# Antibody mutations at the interface with a RelE/ParE family toxin

The target was a type II toxin-antitoxin system RelE/ParE family toxin from Streptomycetaceae.

Target sequence: MAVCLSPQAARTLIELPEPAQETVRDILNIAGHSPWGWPQWHVGDPEGEDVRAASIGQLSVVYVINRLTQHLSVLDIIWIG

Starting Fv, numbered sequentially along its heavy (H:) and light (L:) chains: VH: EVQLEQSGAELMKPGASVKISCKATGYSRGIALMEWIKQRPGHSLEWIGEILPEYGDTYYNEKVKGKVTFTADASSNTAYMQLSSLTSEDSAVYYCARRDPDGNYWGQGTTLTVSS VL: DIELTQSPATLSVTPGDSVSLSCRASQSVGNYLHWYQQKSHESPRLLIKYASQSMSGIPSRFSGSGSGTDFTLSINSVETEDFGVYFCQQSYGSTPTFGGGTKLDIK

This is the structural model for those sequences.
């Protein structure tokens, strides 16, 4: 599934240290192959099944699955440092 | 250190299209945004938009939607900006700029003159 | 779009003078305010990012301050190489915008 980033997520990404950028690449590659493989962003939200939070270490990527266009839209990248 | 080299000056007639290139050379690691900036004589700098070449995402200033198209060729480390339906208002110096974890780098500028 | 108003439009100074350049935003931009220098026939050069963070290689006589809507670029003891135009830029909004610039001229 193809990946696109919001302007906010793109600007966050380019400010991350290079190792954290590599982790984001890994997360998005995995999510592209298994879109629903990561937990829901808000567990138990019946309207949020397609909103996922992928986390490795101190890095989280929040994305939305668009079933019609077959895209993952990255909403936010959260880095706790 | 990254250096950005832009294509040369262009003299164009109204209604034409032009494609300006911006080639990155030198060592750079990491994911980068490539920005495009317009500067008309007697005016400030104007952000046209940016491209994230790694993922192909493009972001445009609303004021230039339909006028401008960004592309990138990762194999040659080159970004492109195409301007269509040229008018005298498009006469300006156009800069590309790169932002990445290491810094902020600017091309030398490309002068576009649109005259009948 | 967030509008940035720079003042004064032109400053005429003698080398050795200290100056302050003002940038005011139409709404809060937090610390997402950056300062560029553009000398005649050159590309812009980033001096200060995030209101007060000097870029590597920028002389210590340049400093930035402010937050929210009011920002200042200070040049302590202007040198002849400092003449040119100074722009502020905000990156808080989805569309970055630049101020109109302050021209620093020799008196």
């Amino acid at each position: 599934m193809a990946v696109c980033l919001s302007p906010q997520a793109a600007r966050t990404l380019i400010e991350l240290p290079e190792p954290a950028q590599e982790t984001v690449r890994d997360i998005l590659n995995i999510a592209g192959h298994s879109p629903w493989g990561w937990p829901q962003w808000h567990v138990g939200d019946p309207e949020g099944e397609d909103v996922r939070a992928a986390s490795i270490g101190q890095l989280s990527v929040v994305y939305v699955i668009n079933r019609l266009t077959q895209h993952l839209s990255v909403l936010d990248i959260i880095w706790i440092g | 250190e990254v250096q950005l080299e832009q294509s040369g000056a262009e003299l164009m007639k109204p209604g034409a299209s032009v494609k300006i290139s911006c080639k990155a050379t030198g060592y750079s690691r990491g994911i980068a945004l490539m920005e495009w900036i317009k500067q008309r004589p007697g005016h400030s700098l104007e952000w046209i938009g940016e491209i994230l070449p790694e993922y192909g995402d493009t972001y445009y200033n609303e004021k230039v939607k339909g006028k401008v198209t960004f592309t990138a060729d990762a194999s040659s480390n080159t970004a492109y900006m195409q301007l269509s339906s040229l008018t005298s208002e498009d006469s300006a110096v156009y800069y590309c700029a790169r932002r990445d974890p290491d810094g902020n780098y600017w091309g030398q500028g490309t002068t576009l003159t649109v005259s009948s | 779009d967030i509008e940035l108003t720079q003042s004064p439009a032109t400053l005429s100074v003698t080398p050795g003078d200290s100056v302050s350049l003002s940038c005011r935003a139409s709404q809060s931009v937090g610390n997402y305010l950056h300062w560029y220098q553009q000398k005649s026939h050159e590309s812009p050069r980033l001096l200060i990012k995030y209101a007060s963070q000097s870029m590597s290689g920028i002389p210590s006589r340049f400093s930035g301050s402010g937050s929210g809507t009011d920002f200042t670029l200070s040049i302590n003891s202007v040198e002849t190489e400092d003449f040119g135009v100074y722009f502020c830029q905000q990156s808080y909004g989805s569309t970055p915008t630049f101020g109109g610039g302050t021209k620093l001229d020799i008196k």

Nothing was measured experimentally; all structures and binding effects were computational predictions.

## The first and second heavy-chain loops

Trial 1. With H:I31M and H:L33I installed, the Fv was predicted to bind far worse than the starting design, which served as the reference. In CDR-H1, H:Ile31 had packed against target Leu13, Gln21 and Arg25, while H:Leu33 had met target Arg11 and Ile14. The variant could not be placed reliably. Both replacements were hydrophobic, suggesting that shape also mattered at one or both sites.

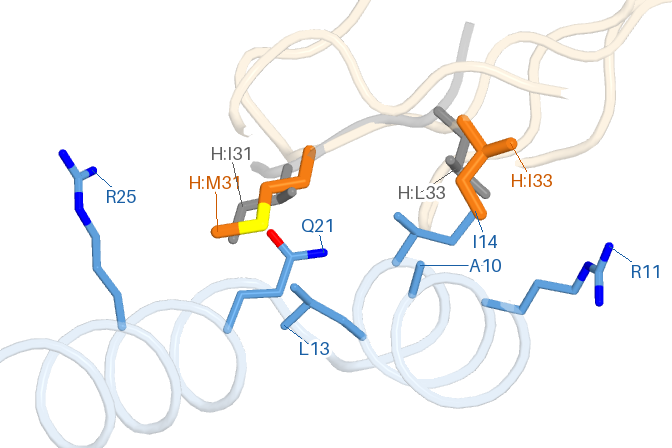
H:I31M and H:L33I near target Arg11, Leu13, Ile14 and Gln21, with old side chains gray, new ones orange and target residues blue. Each close-up shows one of several predicted models, with close polar atoms joined by dashes; a bond that most other predictions lack is treated as absent in the text.

Trial 2. Variant H:L52G was predicted to be strongly affinity-lowering. In CDR-H2, H:Leu52 had rested against target Leu5 and Ala10. No dependable complex emerged with glycine, which probably left this nonpolar patch uncovered and made the loop more flexible.

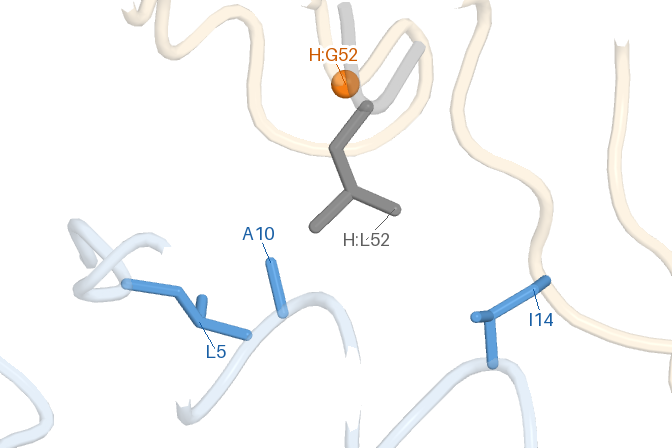
H:L52G beside target Leu5, Ala10 and Ile14.

Trial 3. Grafting H:Y55E and H:Y59F onto the reference greatly loosened its modelled grip. H:Tyr55 had covered target Leu5 and Leu28, and H:Tyr59 had hydrogen-bonded to the backbone of that same Leu5. The new contacts were uncertain. A charge beside the leucines, the missing hydroxyl at H:59, or both could have been responsible.

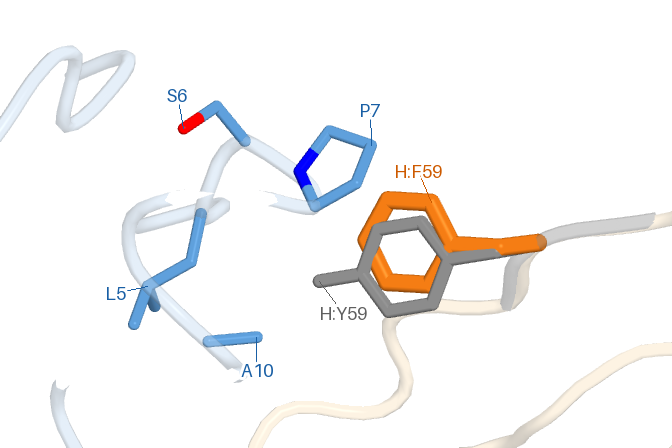
H:Y59F overlaid on the reference pose, with target Leu5, Ser6, Pro7 and Ala10.

Trial 4. With H:E50D and H:Y59I in CDR-H2, the design was computed to be a much inferior binder. H:Glu50 had formed a salt bridge with target Arg11, and H:Tyr59 had lain across target Ser6, Pro7 and Ala10. No convincing arrangement was found. Aspartate has less reach than glutamate and isoleucine lacks tyrosine's ring and hydroxyl, so either could have hurt.

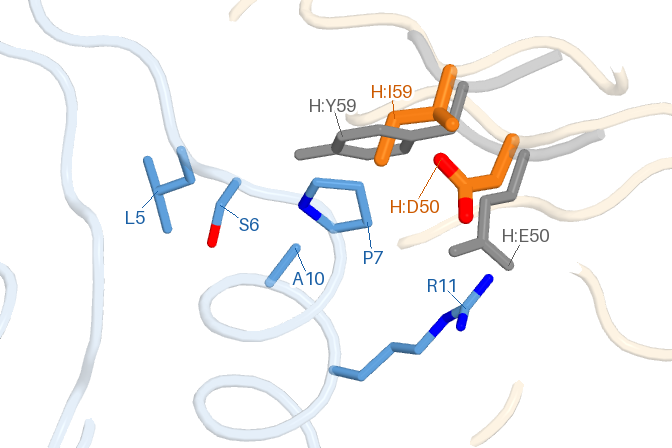
H:E50D and H:Y59I overlaid on the reference pose, near target Leu5, Pro7, Ala10 and Arg11.

Trial 5. The variant carrying H:L52Y and H:E54Y was classed as sharply lowering predicted affinity. It put a bulky ring where H:Leu52 had met target Leu5 and Ala10, and removed the charge that paired H:Glu54 with target Arg25. Crowding and lost charge pairing were both plausible causes, but the binding geometry remained unresolved.

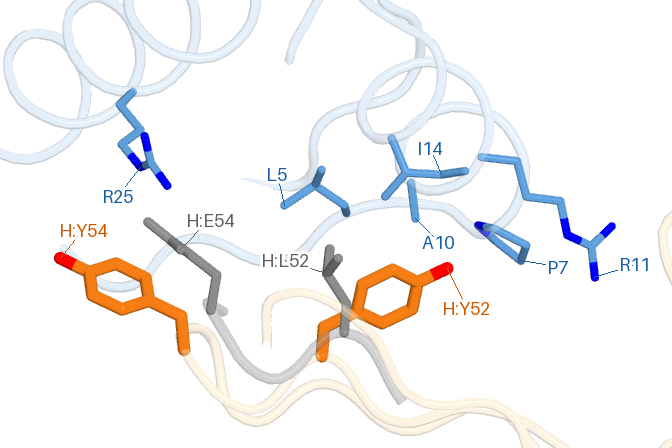
H:L52Y and H:E54Y in the reference pose, with target Leu5, Ala10 and Arg25.

Trial 6. Adding H:L33F and H:D57E to the reference greatly weakened its predicted hold. H:Asp57 had touched target Cys4 and Leu5 and hydrogen-bonded to the latter's backbone, while H:Leu33 had lain against the target helix. Larger side chains may have fitted these close contacts poorly, although no trustworthy model was available to show it.

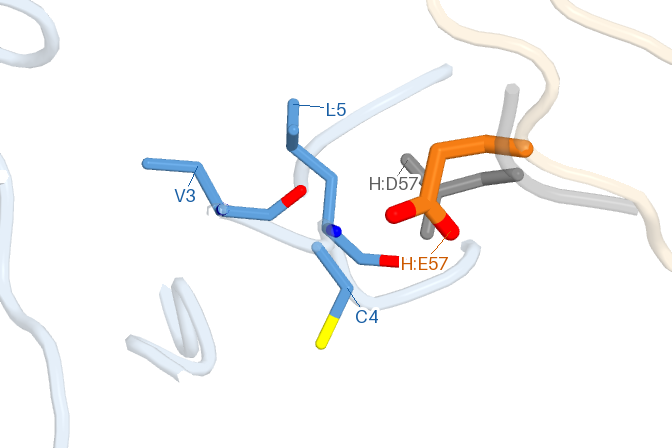
H:D57E overlaid on the reference pose, beside target Val3, Cys4 and Leu5.

Trial 7. With H:Y59F alone, the Fv was expected to be a far poorer binder, and its position on the target became uncertain. Phenylalanine kept the ring and removed only the hydroxyl. This pointed to the hydrogen bond from H:Tyr59 to the target Leu5 backbone as an important anchor.

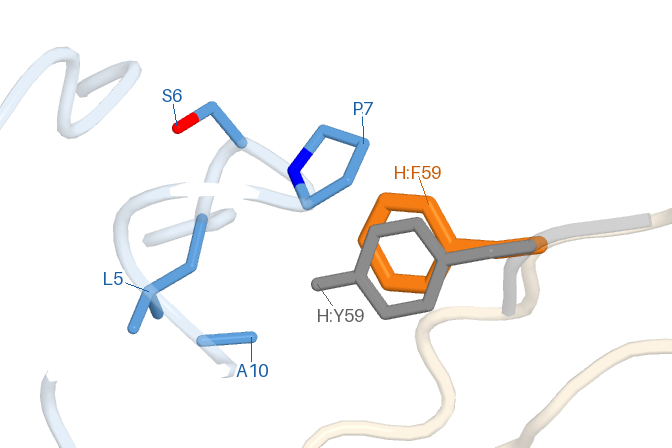
H:Y59F in the reference pose, alongside target Leu5, Ser6, Pro7 and Ala10.

Trial 8. The combination of H:I31L and H:Y55H was computed to be strongly affinity-lowering, and gave no reliable complex. Leucine shifted the side-chain branch facing target Leu13 and Gln21, while histidine offered target Leu5 and Leu28 a smaller, more polar ring. Either might have spoiled the packing.

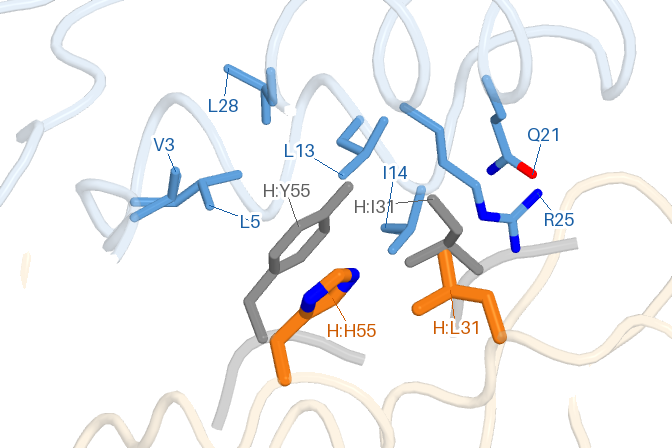
H:I31L and H:Y55H overlaid on the reference pose, near target Leu5, Leu13, Gln21 and Leu28.

## The CDR3 loops and CDR-H1

Trial 9. Grafting H:R99V and L:G93E onto the reference severely loosened its predicted grip. H:Arg99 in CDR-H3 had packed against target Ile14 despite lying near the like charge of target Arg11. In CDR-L3, the L:Gly93 backbone had hydrogen-bonded to that target arginine. The variant's placement was unclear, but lost packing or a disturbed light-chain loop may have outweighed any relief of repulsion.

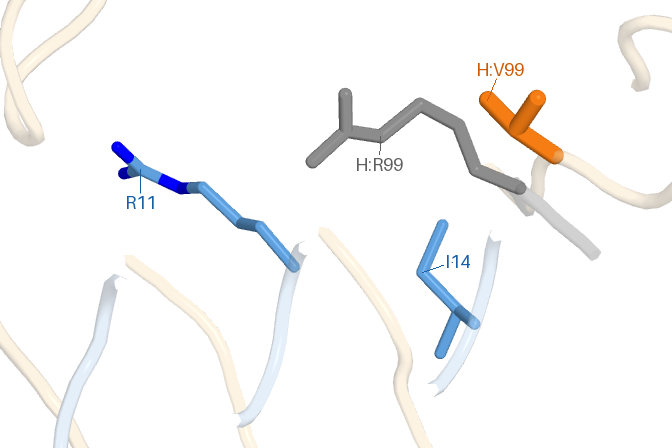
H:R99V in the reference pose, beside target Arg11 and Ile14.

Trial 10. With H:R29M and H:I31S installed, the design was modelled as a far weaker binder, with no well-defined binding mode. H:Arg29 had leaned on target Glu18. Methionine removed the positive charge near that acid, and serine offered little nonpolar surface to target Leu13, so both were possible causes.

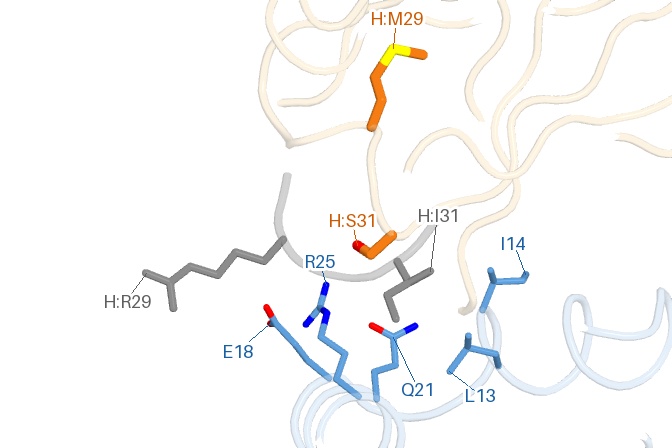
H:R29M and H:I31S overlaid on the reference pose, with target Leu13, Glu18, Gln21 and Arg25.

Trial 11. Variant H:P101R was predicted to be strongly affinity-enhancing and became the reference. In CDR-H3, H:Pro101 had only grazed target Ile14, Leu16 and Gln21. H:Arg101 made a backbone-to-backbone hydrogen bond with target Ile14 and packed against target Glu15 and Pro17. Proline has no backbone NH, so the gain may have come from supplying a donor near the end of the target helix, as well as from arginine's longer side chain.

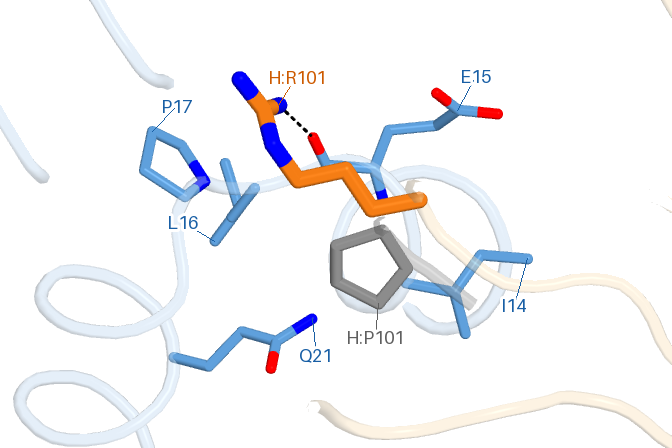
H:P101R with target Ile14, Glu15, Leu16, Pro17 and Gln21.

Trial 12. Introducing H:L33F and H:R99K into the new reference loosened its computed grip. H:Phe33 touched target Ala10, Arg11 and Ile14, as leucine had in this reference. H:Lys99 kept the contact with target Ile14 without the close approach to target Arg11. Elsewhere, however, H:Glu50 lost its salt bridge to target Arg11, H:Leu52 left target Ala10, and H:Ile31 left target Arg25. The cost seemed to lie in these neighboring losses.

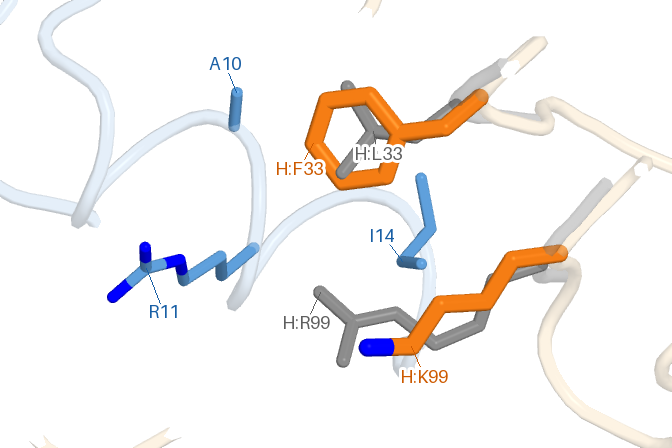
H:L33F and H:R99K beside target Ala10, Arg11 and Ile14.

## Around target Ala10, Arg11 and Arg25

Trial 13. With H:L52R in place, the Fv was predicted to be a much inferior binder. H:Leu52 had packed against target Ala10, and the variant yielded no credible arrangement. A long, charged side chain probably suited this small nonpolar site poorly. Together with the glycine and tyrosine variants, this suggested a preference for a medium-sized hydrophobic residue.

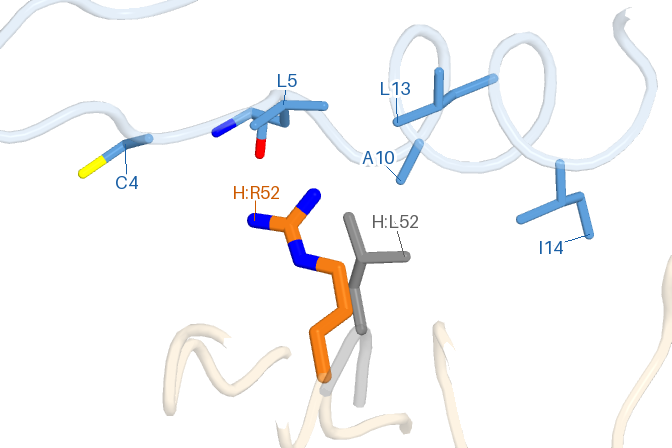
H:L52R overlaid on the reference pose, near target Leu5, Ala10, Leu13 and Ile14.

Trial 14. Variant H:L33F, on its own, was computed to be severely affinity-lowering. Its contacts could not be assigned, but the ring may have been too bulky where leucine had met target Ala10, Arg11 and Ile14. The milder loss alongside H:R99K suggested that lysine had partly accommodated it.

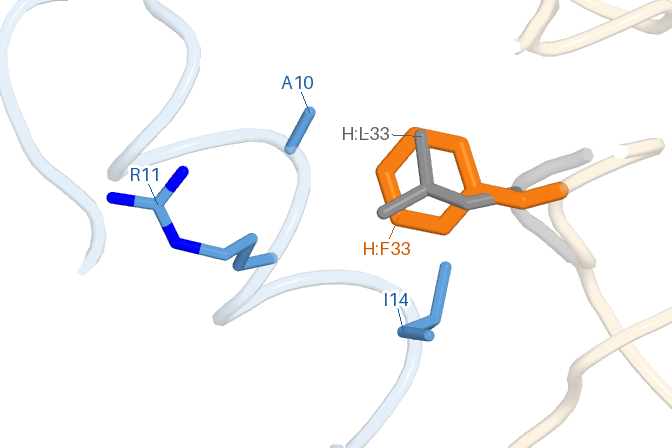
H:L33F with target Ala10, Arg11 and Ile14.

Trial 15. Grafting H:L33F and L:S94Q onto the reference greatly weakened its expected hold, leaving the complex poorly defined. In CDR-L3, L:Ser94 had hydrogen-bonded to target Gln8 and, through its backbone, to target Arg11. Glutamine did not rescue the phenylalanine variant, and its own effect could not be separated.

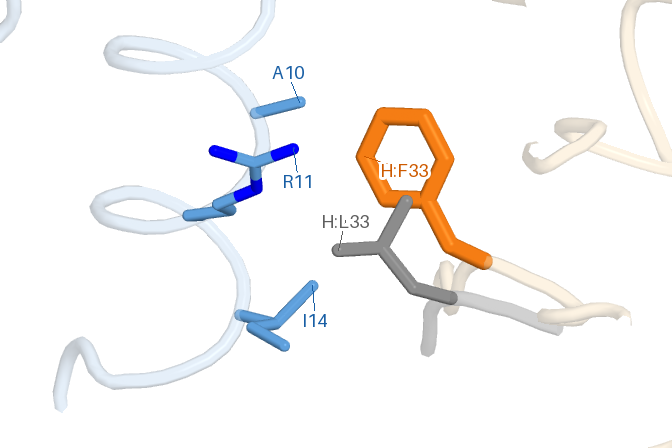
H:L33F overlaid on the reference pose, beside target Ala10, Arg11 and Ile14.

Trial 16. With H:E50D installed alone, the design was predicted to be an inferior binder. The salt bridge to target Arg11 disappeared, and H:Asp50 made no consistent target contact, probably because it was too short. H:Leu33 also lost contact with target Ala10. A new hydrogen bond from the L:Ser91 backbone to target Arg11 apparently did not compensate.

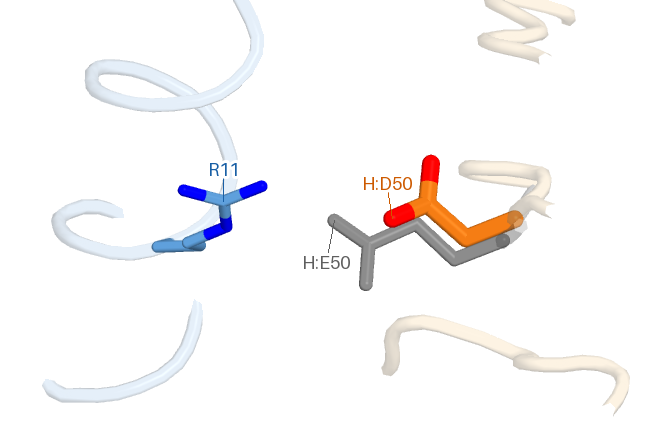
H:E50D and target Arg11.

Trial 17. The variant carrying H:E54D and L:P96G was predicted to be affinity-enhancing and became the reference. H:Asp54 only brushed target Arg25, where glutamate had formed a salt bridge, and L:Gly96 in CDR-L3 scarcely met target Arg11, where proline had packed. The L:Ser91 backbone gained a hydrogen bond to target Arg11, while H:Arg29, H:Ile31 and H:Tyr55 lost packing against target Glu18, Arg25 and Leu28, respectively. Glycine may have let the loop settle around target Arg11, but the contacts did not fully explain the gain, and neither mutation was tested alone.

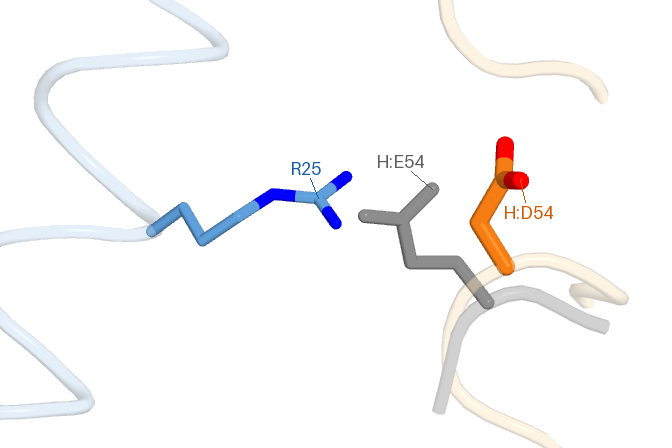
H:E54D and target Arg25.

## The whole interface

The best design carried H:P101R, H:E54D and L:P96G. It was predicted to bind far better than the start, and its interface was modelled with confidence.

Final sequence: VH: EVQLEQSGAELMKPGASVKISCKATGYSRGIALMEWIKQRPGHSLEWIGEILPDYGDTYYNEKVKGKVTFTADASSNTAYMQLSSLTSEDSAVYYCARRDRDGNYWGQGTTLTVSS VL: DIELTQSPATLSVTPGDSVSLSCRASQSVGNYLHWYQQKSHESPRLLIKYASQSMSGIPSRFSGSGSGTDFTLSINSVETEDFGVYFCQQSYGSTGTFGGGTKLDIK

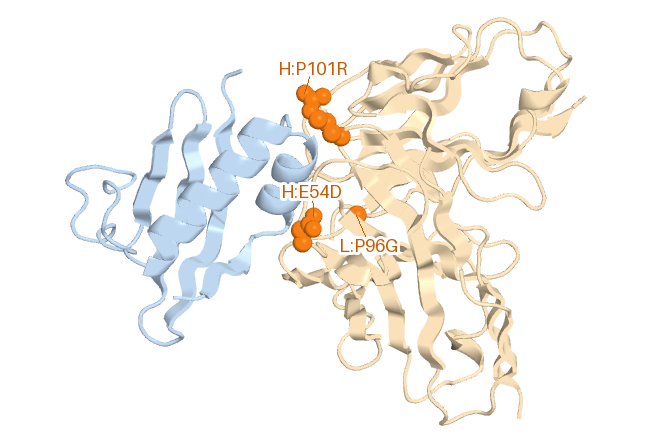
The final complex, with the target pale blue, the binder pale orange and side chains that differ from the start as orange spheres.

The predictions favored surrounding target Arg11 with a full-length glutamate at H:50 and backbone hydrogen bonds from L:Ser91, L:Gly93 and L:Ser94. At H:101 they favored arginine over proline, with a backbone hydrogen bond to target Ile14 and packing along target Glu15 to Pro17. In the final model, L:Lys49 and L:Tyr50 also engaged target Glu15, and H:Arg29 formed a salt bridge with target Glu18.

Around target Leu5, the preferred designs kept the hydroxyl-bearing ring of H:Tyr59, along with H:Tyr55 and H:Asp57. Against the helical surface they kept the medium-sized aliphatic side chains of H:Ile31, H:Leu33 and H:Leu52. The evidence for H:31, H:55 and H:57 came only from paired mutations.

The predictions argued against phenylalanine at H:33 or H:59, glycine or arginine at H:52, and a shorter acid at H:50. The salt bridge to target Arg25 appeared expendable, at least alongside L:P96G, whereas the one to target Arg11 appeared worth preserving.